Side-chain substitutions in a minibinder designed against transcription factor E

The target was transcription factor E from Candidatus Lokiarchaeota.

Target sequence: MDFGGKEAIVISKILLNTPNEDLTDERIAELSGVKLNIVRKILYILNENKLTEFQRVRDKRSGWYIYYWTETFGNLPNLLSERKDAVAEKLDIRMKFEAENFFFICNNGCAGRFIFIDAMDLNFNCPNCDGGILSEERNKKKVSFLKDTIIKLRNE

Starting minibinder sequence: MRRRSREERAEEYLALLVFFELLEDDRRVDLDEFLDFIEEAADEDGGDDDAAFWAAIERFARRHFS

The predicted pose of the binder on its target:
């Protein structure tokens, strides 16, 4: 399970909307209806990303530590910028691949997209149907779109 | 008209953060699927402004988390 999606949002709402209550993982589980072990995983993931912090308080009567959680969502814009930059890097690699190659697809609409050398090895015959022919697919629009997307991700 | 609350902004940012993290690692979101969706959304809106772009990303991200 990735970030937990829905559960992370519910837990985040509780952290944001309960600022005057000391929130333990158990209390968050009670308020959210999310299982405690899932709450713990999500709180750790958020903490690793600097989106939560905890205060550890020793209960003198029991001798045990109690952990109280708070949000640090002021870090969200910076963290999001880092993730967008990482995606932009992947798109830059893909854009270069698109710009440096010619691509071919089956005229019968079969799945598959072939670079020139692979299409040549197939003698421009679709490997997925009888009689399909691999025809050049225009990709200049895709390269332009990738470039524009990279700019948008890096300018945010 | 009501301005977005602190909760609504945080929810939006968290969804985008998770989505871009998945794209970075290629674990759960196909980059080609993402690009095709965003390209199609741009064509349908008839414009390439930033607001439409980010709205399309948000729509795609919600499909992966529903």
């Amino acid at each position: 399970m990735d970030f937990g999606g829905k559960e992370a949002i519910v837990i985040s709402k509780i952290l944001l909307n309960t600022p005057n209550e000391d929130l333990t993982d158990e209390r968050i589980a009670e308020l959210s209806g999310v299982k405690l072990n899932i709450v713990r995983k999500i709180l750790y993931i958020l903490n690793e990303n600097k989106l939560t912090e905890f205060q550890r308080v020793r209960d003198k009567r029991s001798g045990w530590y109690i952990y109280y959680w708070t949000e640090t969502f002021g870090n969200l814009p910076n963290l999001l910028s880092e993730r967008k930059d990482a995606v932009a890097e992947k798109l830059d690699i893909r854009m270069k691949f698109e710009a440096e190659n010619f691509f071919f697809i089956c005229n019968n609409g079969c799945a598959g997209r072939f670079i020139f050398i692979d299409a040549m090895d197939l003698n421009f015959n679709c490997p997925n149907c009888d009689g399909g022919i691999l025809s050049e697919e225009r990709n200049k629009k895709k390269v332009s779109f990738l470039k524009d997307t990279i700019i948008k991700l890096r300018n945010e | 008209m009501r301005r977005r609350s602190r909760e609504e902004r945080a929810e939006e940012y968290l969804a985008l953060l998770v989505f871009f993290e998945l794209l970075e690692d290629d674990r759960r979101v196909d980059l080609d699927e993402f690009l095709d969706f965003i390209e199609e959304a741009a064509d349908e809106d008839g414009g390439d402004d930033d607001a439409a772009f980010w709205a399309a990303i948000e729509r795609f991200a919600r499909r992966h988390f529903s």

All structures and binding outcomes described here were computed, and none was tested by experiment.

The first step changed binder Leu23 to Met and Glu39 to Lys, and predicted affinity decreased. Leu23, in helix 1, had rested against target Val87, and Glu39, in helix 2, against target Phe145. The variant could not be placed reliably on the target, so its contacts were unknown. The charge reversal may have been unfavorable near target Lys142, but its effect could not be separated from that of the methionine.

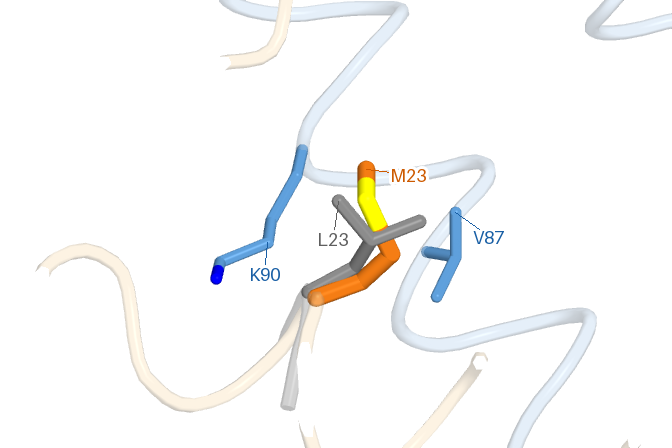
Leu23 to Met beside target Val87 and Lys90, with the old side chain in gray, the new one in orange and target residues in blue. Throughout, dashed lines are the polar contacts of just the one model drawn; the text counts only contacts that most of the models share.

Substituting Ala10 to Glu and Glu39 to Asp gave a binder predicted to bind worse, again without a dependable pose. Ala10, in helix 1, had faced target Phe73, a nonpolar neighbor that would poorly accommodate a carboxylate. Aspartate kept the charge at position 39 but may have been too short to lie along target Phe145.

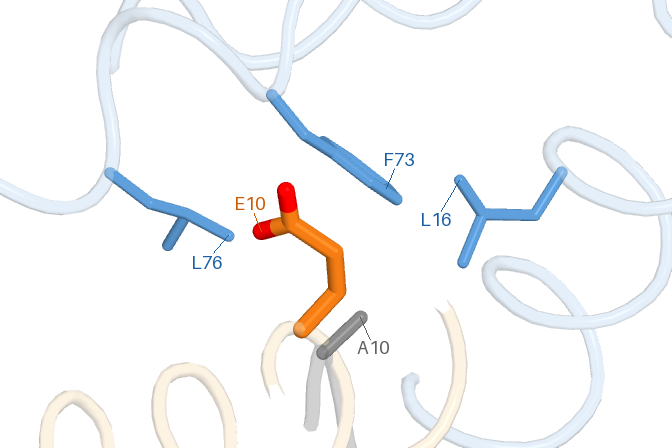
Ala10 to Glu near target Leu16, Phe73 and Leu76.

With Arg6 to Ala and Leu14 to Gly, both in helix 1, the modelled interface deteriorated and the binding mode became uncertain. Arg6 had made no persistent contact, whereas Leu14 had packed against target Phe73 and Leu76. Glycine was the likelier cause, since it removes that side chain and tends to destabilize helices.

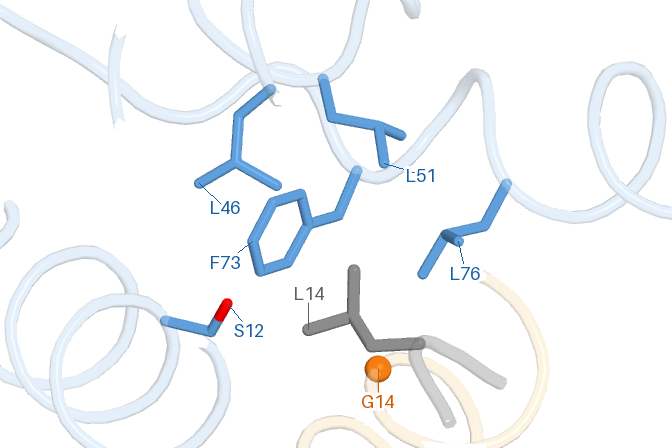
Leu14 to Gly among target Ser12, Leu46, Leu51, Phe73 and Leu76.

The next step combined Val18 to Phe with Phe20 to Ile, and predicted affinity was lower. In helix 1, Val18 had only grazed target Phe3, but Phe20 had nestled among target Leu80, Lys84, Val87 and Leu153. No trustworthy pose emerged. The smaller, branched isoleucine may have underfilled this site, although crowding at position 18 was also possible.

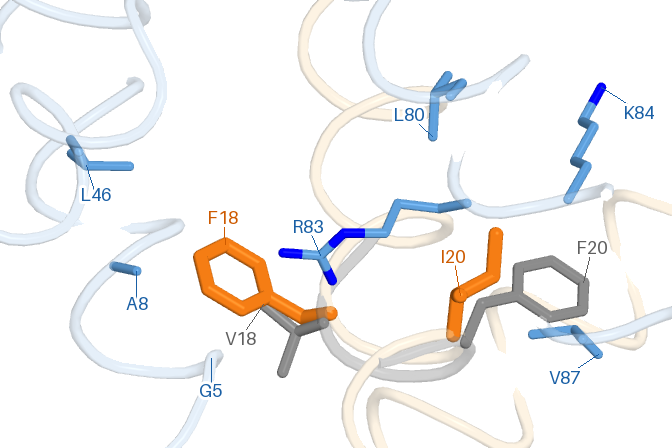
Phe20 to Ile and Val18 to Phe, with target residues including Gly5, Ala8, Leu80, Lys84 and Val87.

Leu14 to Asn, together with Asp25 to Asn, was predicted to bind far worse and left the complex poorly defined. Asp25 lay in a loop, just within reach of target Lys90. The larger loss was probably at position 14, where asparagine, like glycine, could not supply leucine's hydrophobic contact with target Phe73 and Leu76.

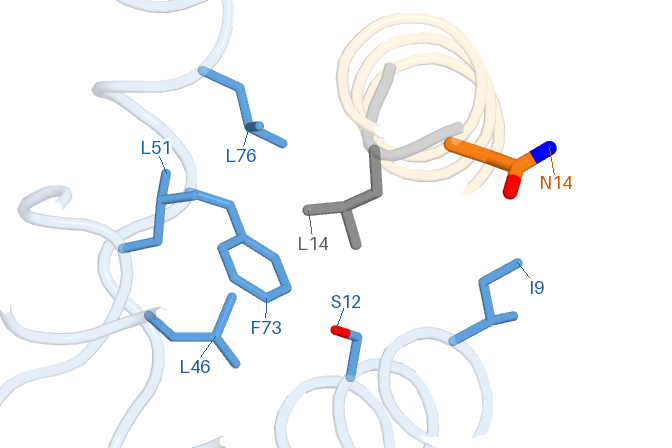
Leu14 to Asn, with the variant superimposed on the earlier design's pose, near target Ile9, Leu51, Phe73 and Leu76.

After Phe20 to Leu and Glu21 to Lys, predicted affinity decreased, and the binder had no well-determined position. Leucine, like isoleucine, lacked the broad ring that had spanned target Leu80, Val87 and Leu153. Glu21, also in helix 1, had lightly touched target Phe3 and Arg83, and a lysine there could have been repelled by the arginine.

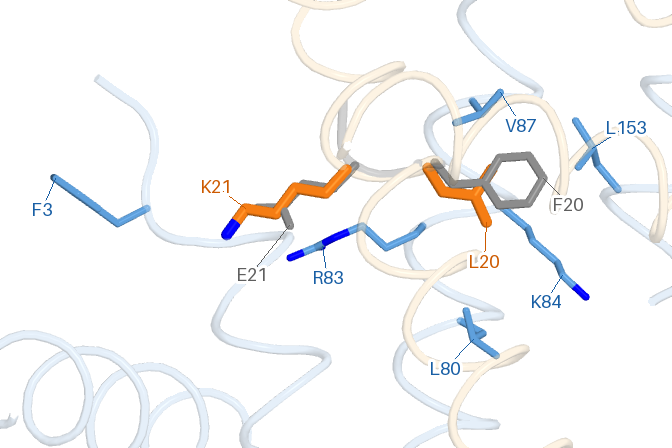
Phe20 to Leu and Glu21 to Lys beside target Phe3, Leu80, Arg83, Lys84, Val87 and Leu153.

The modelled interface deteriorated with Leu35 to Asn and Phe53 to Ala. Leu35, in helix 2, had contacted target Leu91 and Leu146, while Phe53, in helix 3, had covered target Thr149 and Lys152. Both substitutions removed nonpolar surface, which plausibly explained why no reliable complex was obtained. The starting design remained the parent sequence.

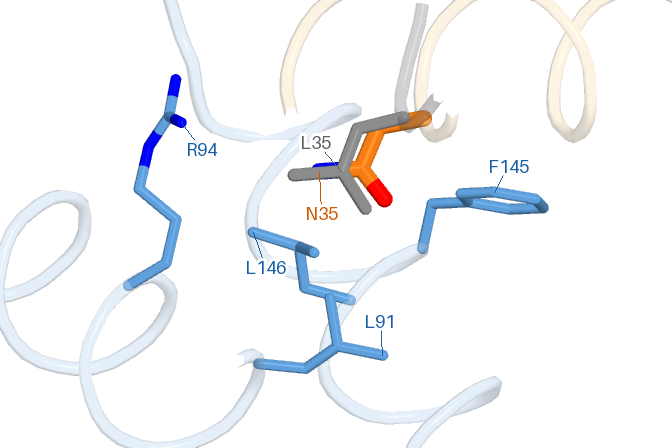
Leu35 to Asn facing target Leu91, Arg94, Phe145 and Leu146.

Leu17 to Phe and Glu24 to Leu, both in helix 1, increased predicted affinity. Leu17 had touched target Leu79, Leu80 and Arg83. The phenylalanine kept Leu79 and Arg83 and, in place of Leu80, reached Phe3, Asn49 and Leu51, suggesting room for a larger hydrophobic group. Leu24 gave up a backbone-mediated hydrogen bond with target Lys90, retained Ala86 and added Val87. Binder Glu21 also formed a salt bridge with target Arg83, and binder Leu31 met target Lys90. Both substitutions entered the parent sequence, their separate contributions unknown.

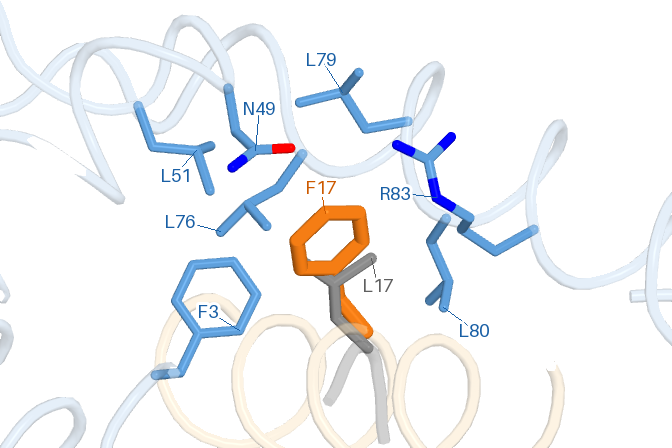
Leu17 to Phe among target Phe3, Asn49, Leu51, Leu76, Leu79, Leu80 and Arg83.

The step pairing Val18 to Ile with Ala42 to Met was predicted to bind better than this new parent. Val18 had by then packed against target Phe3, whereas isoleucine only brushed Gly5, Ala8 and Ile9. In helix 2, Met42 just reached target Lys152, where alanine had made no lasting contact. Binder Asp36 lost a salt bridge with target Lys142. These changes did not explain the gain, but both substitutions were carried forward.

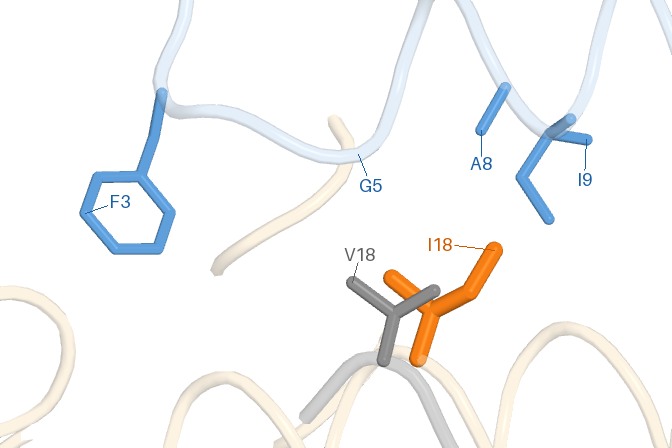
Val18 to Ile near target Phe3, Gly5, Ala8 and Ile9.

Predicted affinity was much lower with Glu11 to Pro and Asp32 to Arg, and no credible pose was found. Glu11 had been in marginal contact with target Lys13, and proline could have distorted helix 1. Asp32, in helix 2, had formed a salt bridge with target Arg94, so arginine would have replaced attraction with repulsion.

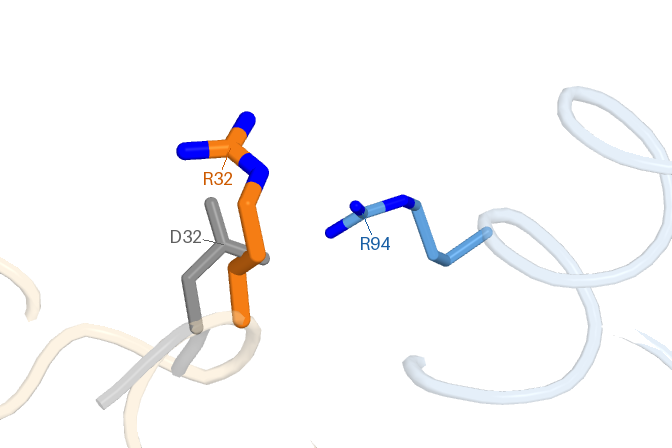
Asp32 to Arg opposite target Arg94, with the variant superimposed on the earlier design's pose.

Changing Phe17 to Tyr and Trp54 to Met lowered predicted affinity. Tyrosine preserved the ring's packing, touched target Leu80 and hydrogen-bonded to target Asn49 and Arg83. In helix 3, however, methionine lost tryptophan's contacts with target Lys84 and Leu153 and met only Glu156. Binder Asp50 also lost its salt bridge with target Lys152. The losses in helix 3 may have outweighed the new hydrogen bonds, or burying the hydroxyl may itself have been costly.

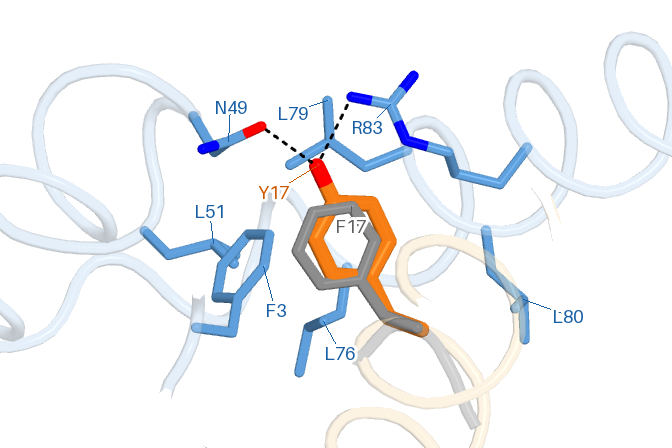
Phe17 to Tyr with target Asn49, Leu51, Leu76, Leu79, Leu80 and Arg83.

Two loop substitutions, Asp26 to Lys and Asp48 to Met, gave a variant predicted to bind worse. The salt bridge from Asp26 to target Lys90 became a close approach of positive charges. Met48 scarcely reached target Lys152, with which Asp48 had shared a backbone-mediated hydrogen bond. Contacts shifted elsewhere, including a new salt bridge from binder Glu39 to target Lys142, but apparently did not compensate.

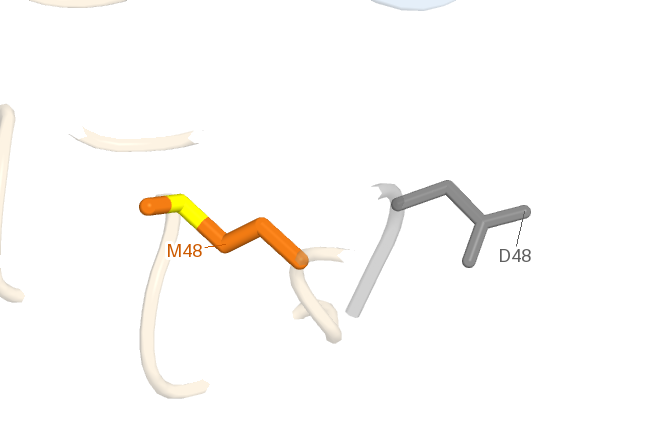
Asp48 to Met, with the old binder superimposed on the new pose and no target residue near enough to be drawn.

The modelled interface deteriorated sharply with Phe20 to Tyr and Ile38 to Trp, leaving the binder's placement unresolved. Tyrosine would have pushed a hydroxyl into the largely nonpolar site around target Leu80, Val87 and Leu153. Tryptophan may have been too bulky where Ile38, in helix 2, had met target Phe145. Neither was tested alone.

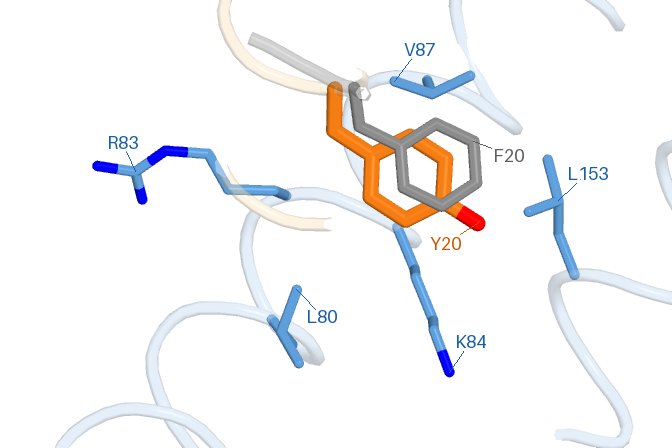
Phe20 to Tyr among target Leu80, Arg83, Lys84, Val87 and Leu153.

Ala10 to Ile and Leu16 to Tyr, both in helix 1, left predicted affinity essentially unchanged. In the parent, Ala10 touched target Leu16, and isoleucine added target Phe73. Binder Tyr16 lay against target Leu80, as leucine had. Binder Asp36 and Glu39 gained salt bridges with target Lys142, while binder Leu23 and Phe65 lost contact with target Lys90 and Gly5, respectively. Gains and losses may have balanced, and the parent sequence was retained.

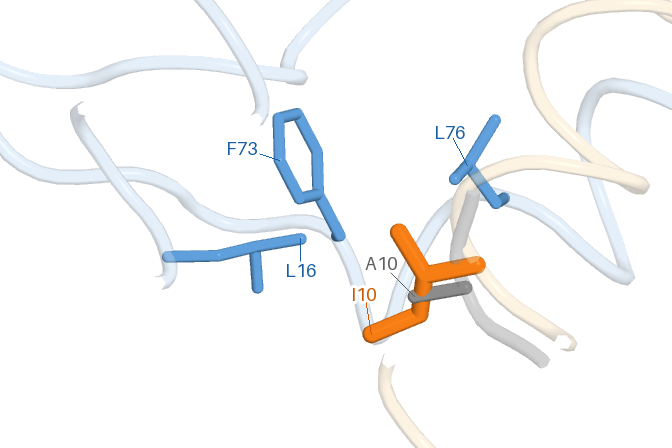
Ala10 to Ile beside target Leu16, Phe73 and Leu76.

With Ala10 to Phe and Tyr13 to Gln, the modelled interface improved. Phenylalanine extended beyond target Leu16 to Ser12, Phe73 and Leu76, probably filling space that alanine and isoleucine had left open. One helical turn away, Gln13 kept tyrosine's contact with target Leu76 and exchanged Pro77 for Leu80. Binder Leu14 lost target Leu76, and binder Leu23 lost a hydrogen bond with target Lys90. The substitutions, whose effects were not separated, both joined the parent sequence.

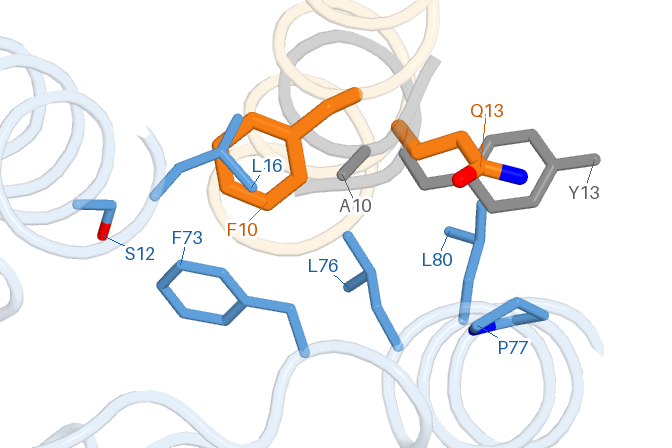
Ala10 to Phe and Tyr13 to Gln with target Ser12, Leu16, Phe73, Leu76, Pro77 and Leu80.

Phe19 to Glu and Glu21 to Lys decreased predicted affinity. Position 19, in helix 1, made no consistent target contact with either side chain. Lys21 moved to target Asn49, abandoning glutamate's packing against Phe3 and salt bridge with Arg83, while binder Phe20 shifted from target Leu80 toward Arg83. As with the earlier Lys21 variant, the charge reversal was a plausible cause.

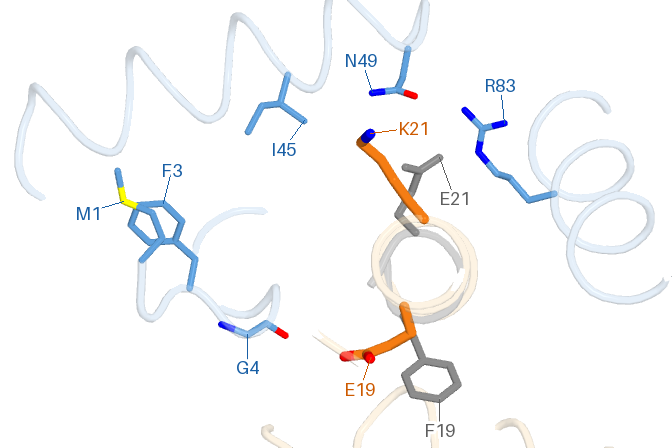
Glu21 to Lys and Phe19 to Glu, with target residues including Phe3, Asn49 and Arg83.

The best design carried Ala10 to Phe, Tyr13 to Gln, Leu17 to Phe, Val18 to Ile, Glu24 to Leu and Ala42 to Met. It had a confidently modelled interface and was predicted to bind far better than the starting design.

Final minibinder sequence: MRRRSREERFEEQLALFIFFELLLDDRRVDLDEFLDFIEEAMDEDGGDDDAAFWAAIERFARRHFS

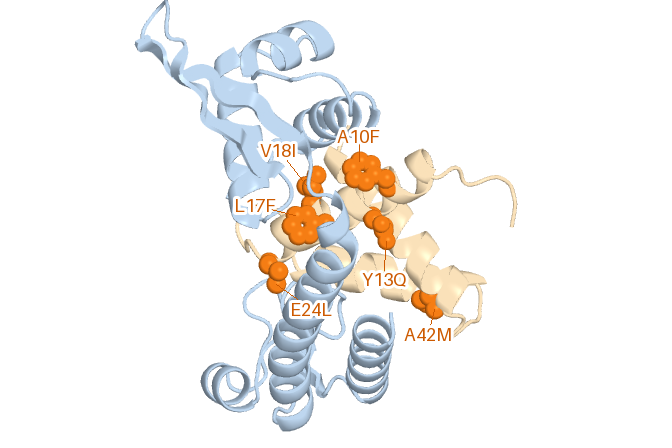
The final complex, with the target in pale blue, the binder in pale orange and side chains differing from the start as orange spheres.

Overall, the predictions favored a hydrophobic face on binder helix 1, although pairing the substitutions left each preference an inference. Phenylalanine suited position 10 against target Leu16, Phe73 and Leu76, position 17 against Leu51, Leu79 and Arg83, and position 20 against Leu80, Val87 and Leu153. Leucines at binder positions 14, 23, 24 and 35, together with Ile38, Phe53 and Trp54, extended this packing. Around it, the models favored acidic side chains facing the target's basic ones: Glu21 with Arg83, Asp26 with Lys90, Asp32 with Arg94 and Glu39 with Lys142. They argued against positive charge at those binder positions, against replacing Phe20 with aliphatic residues or tyrosine, against small or polar residues at positions 14 and 35, against trimming the aromatic side chains of helix 3, and against glycine or proline within helix 1.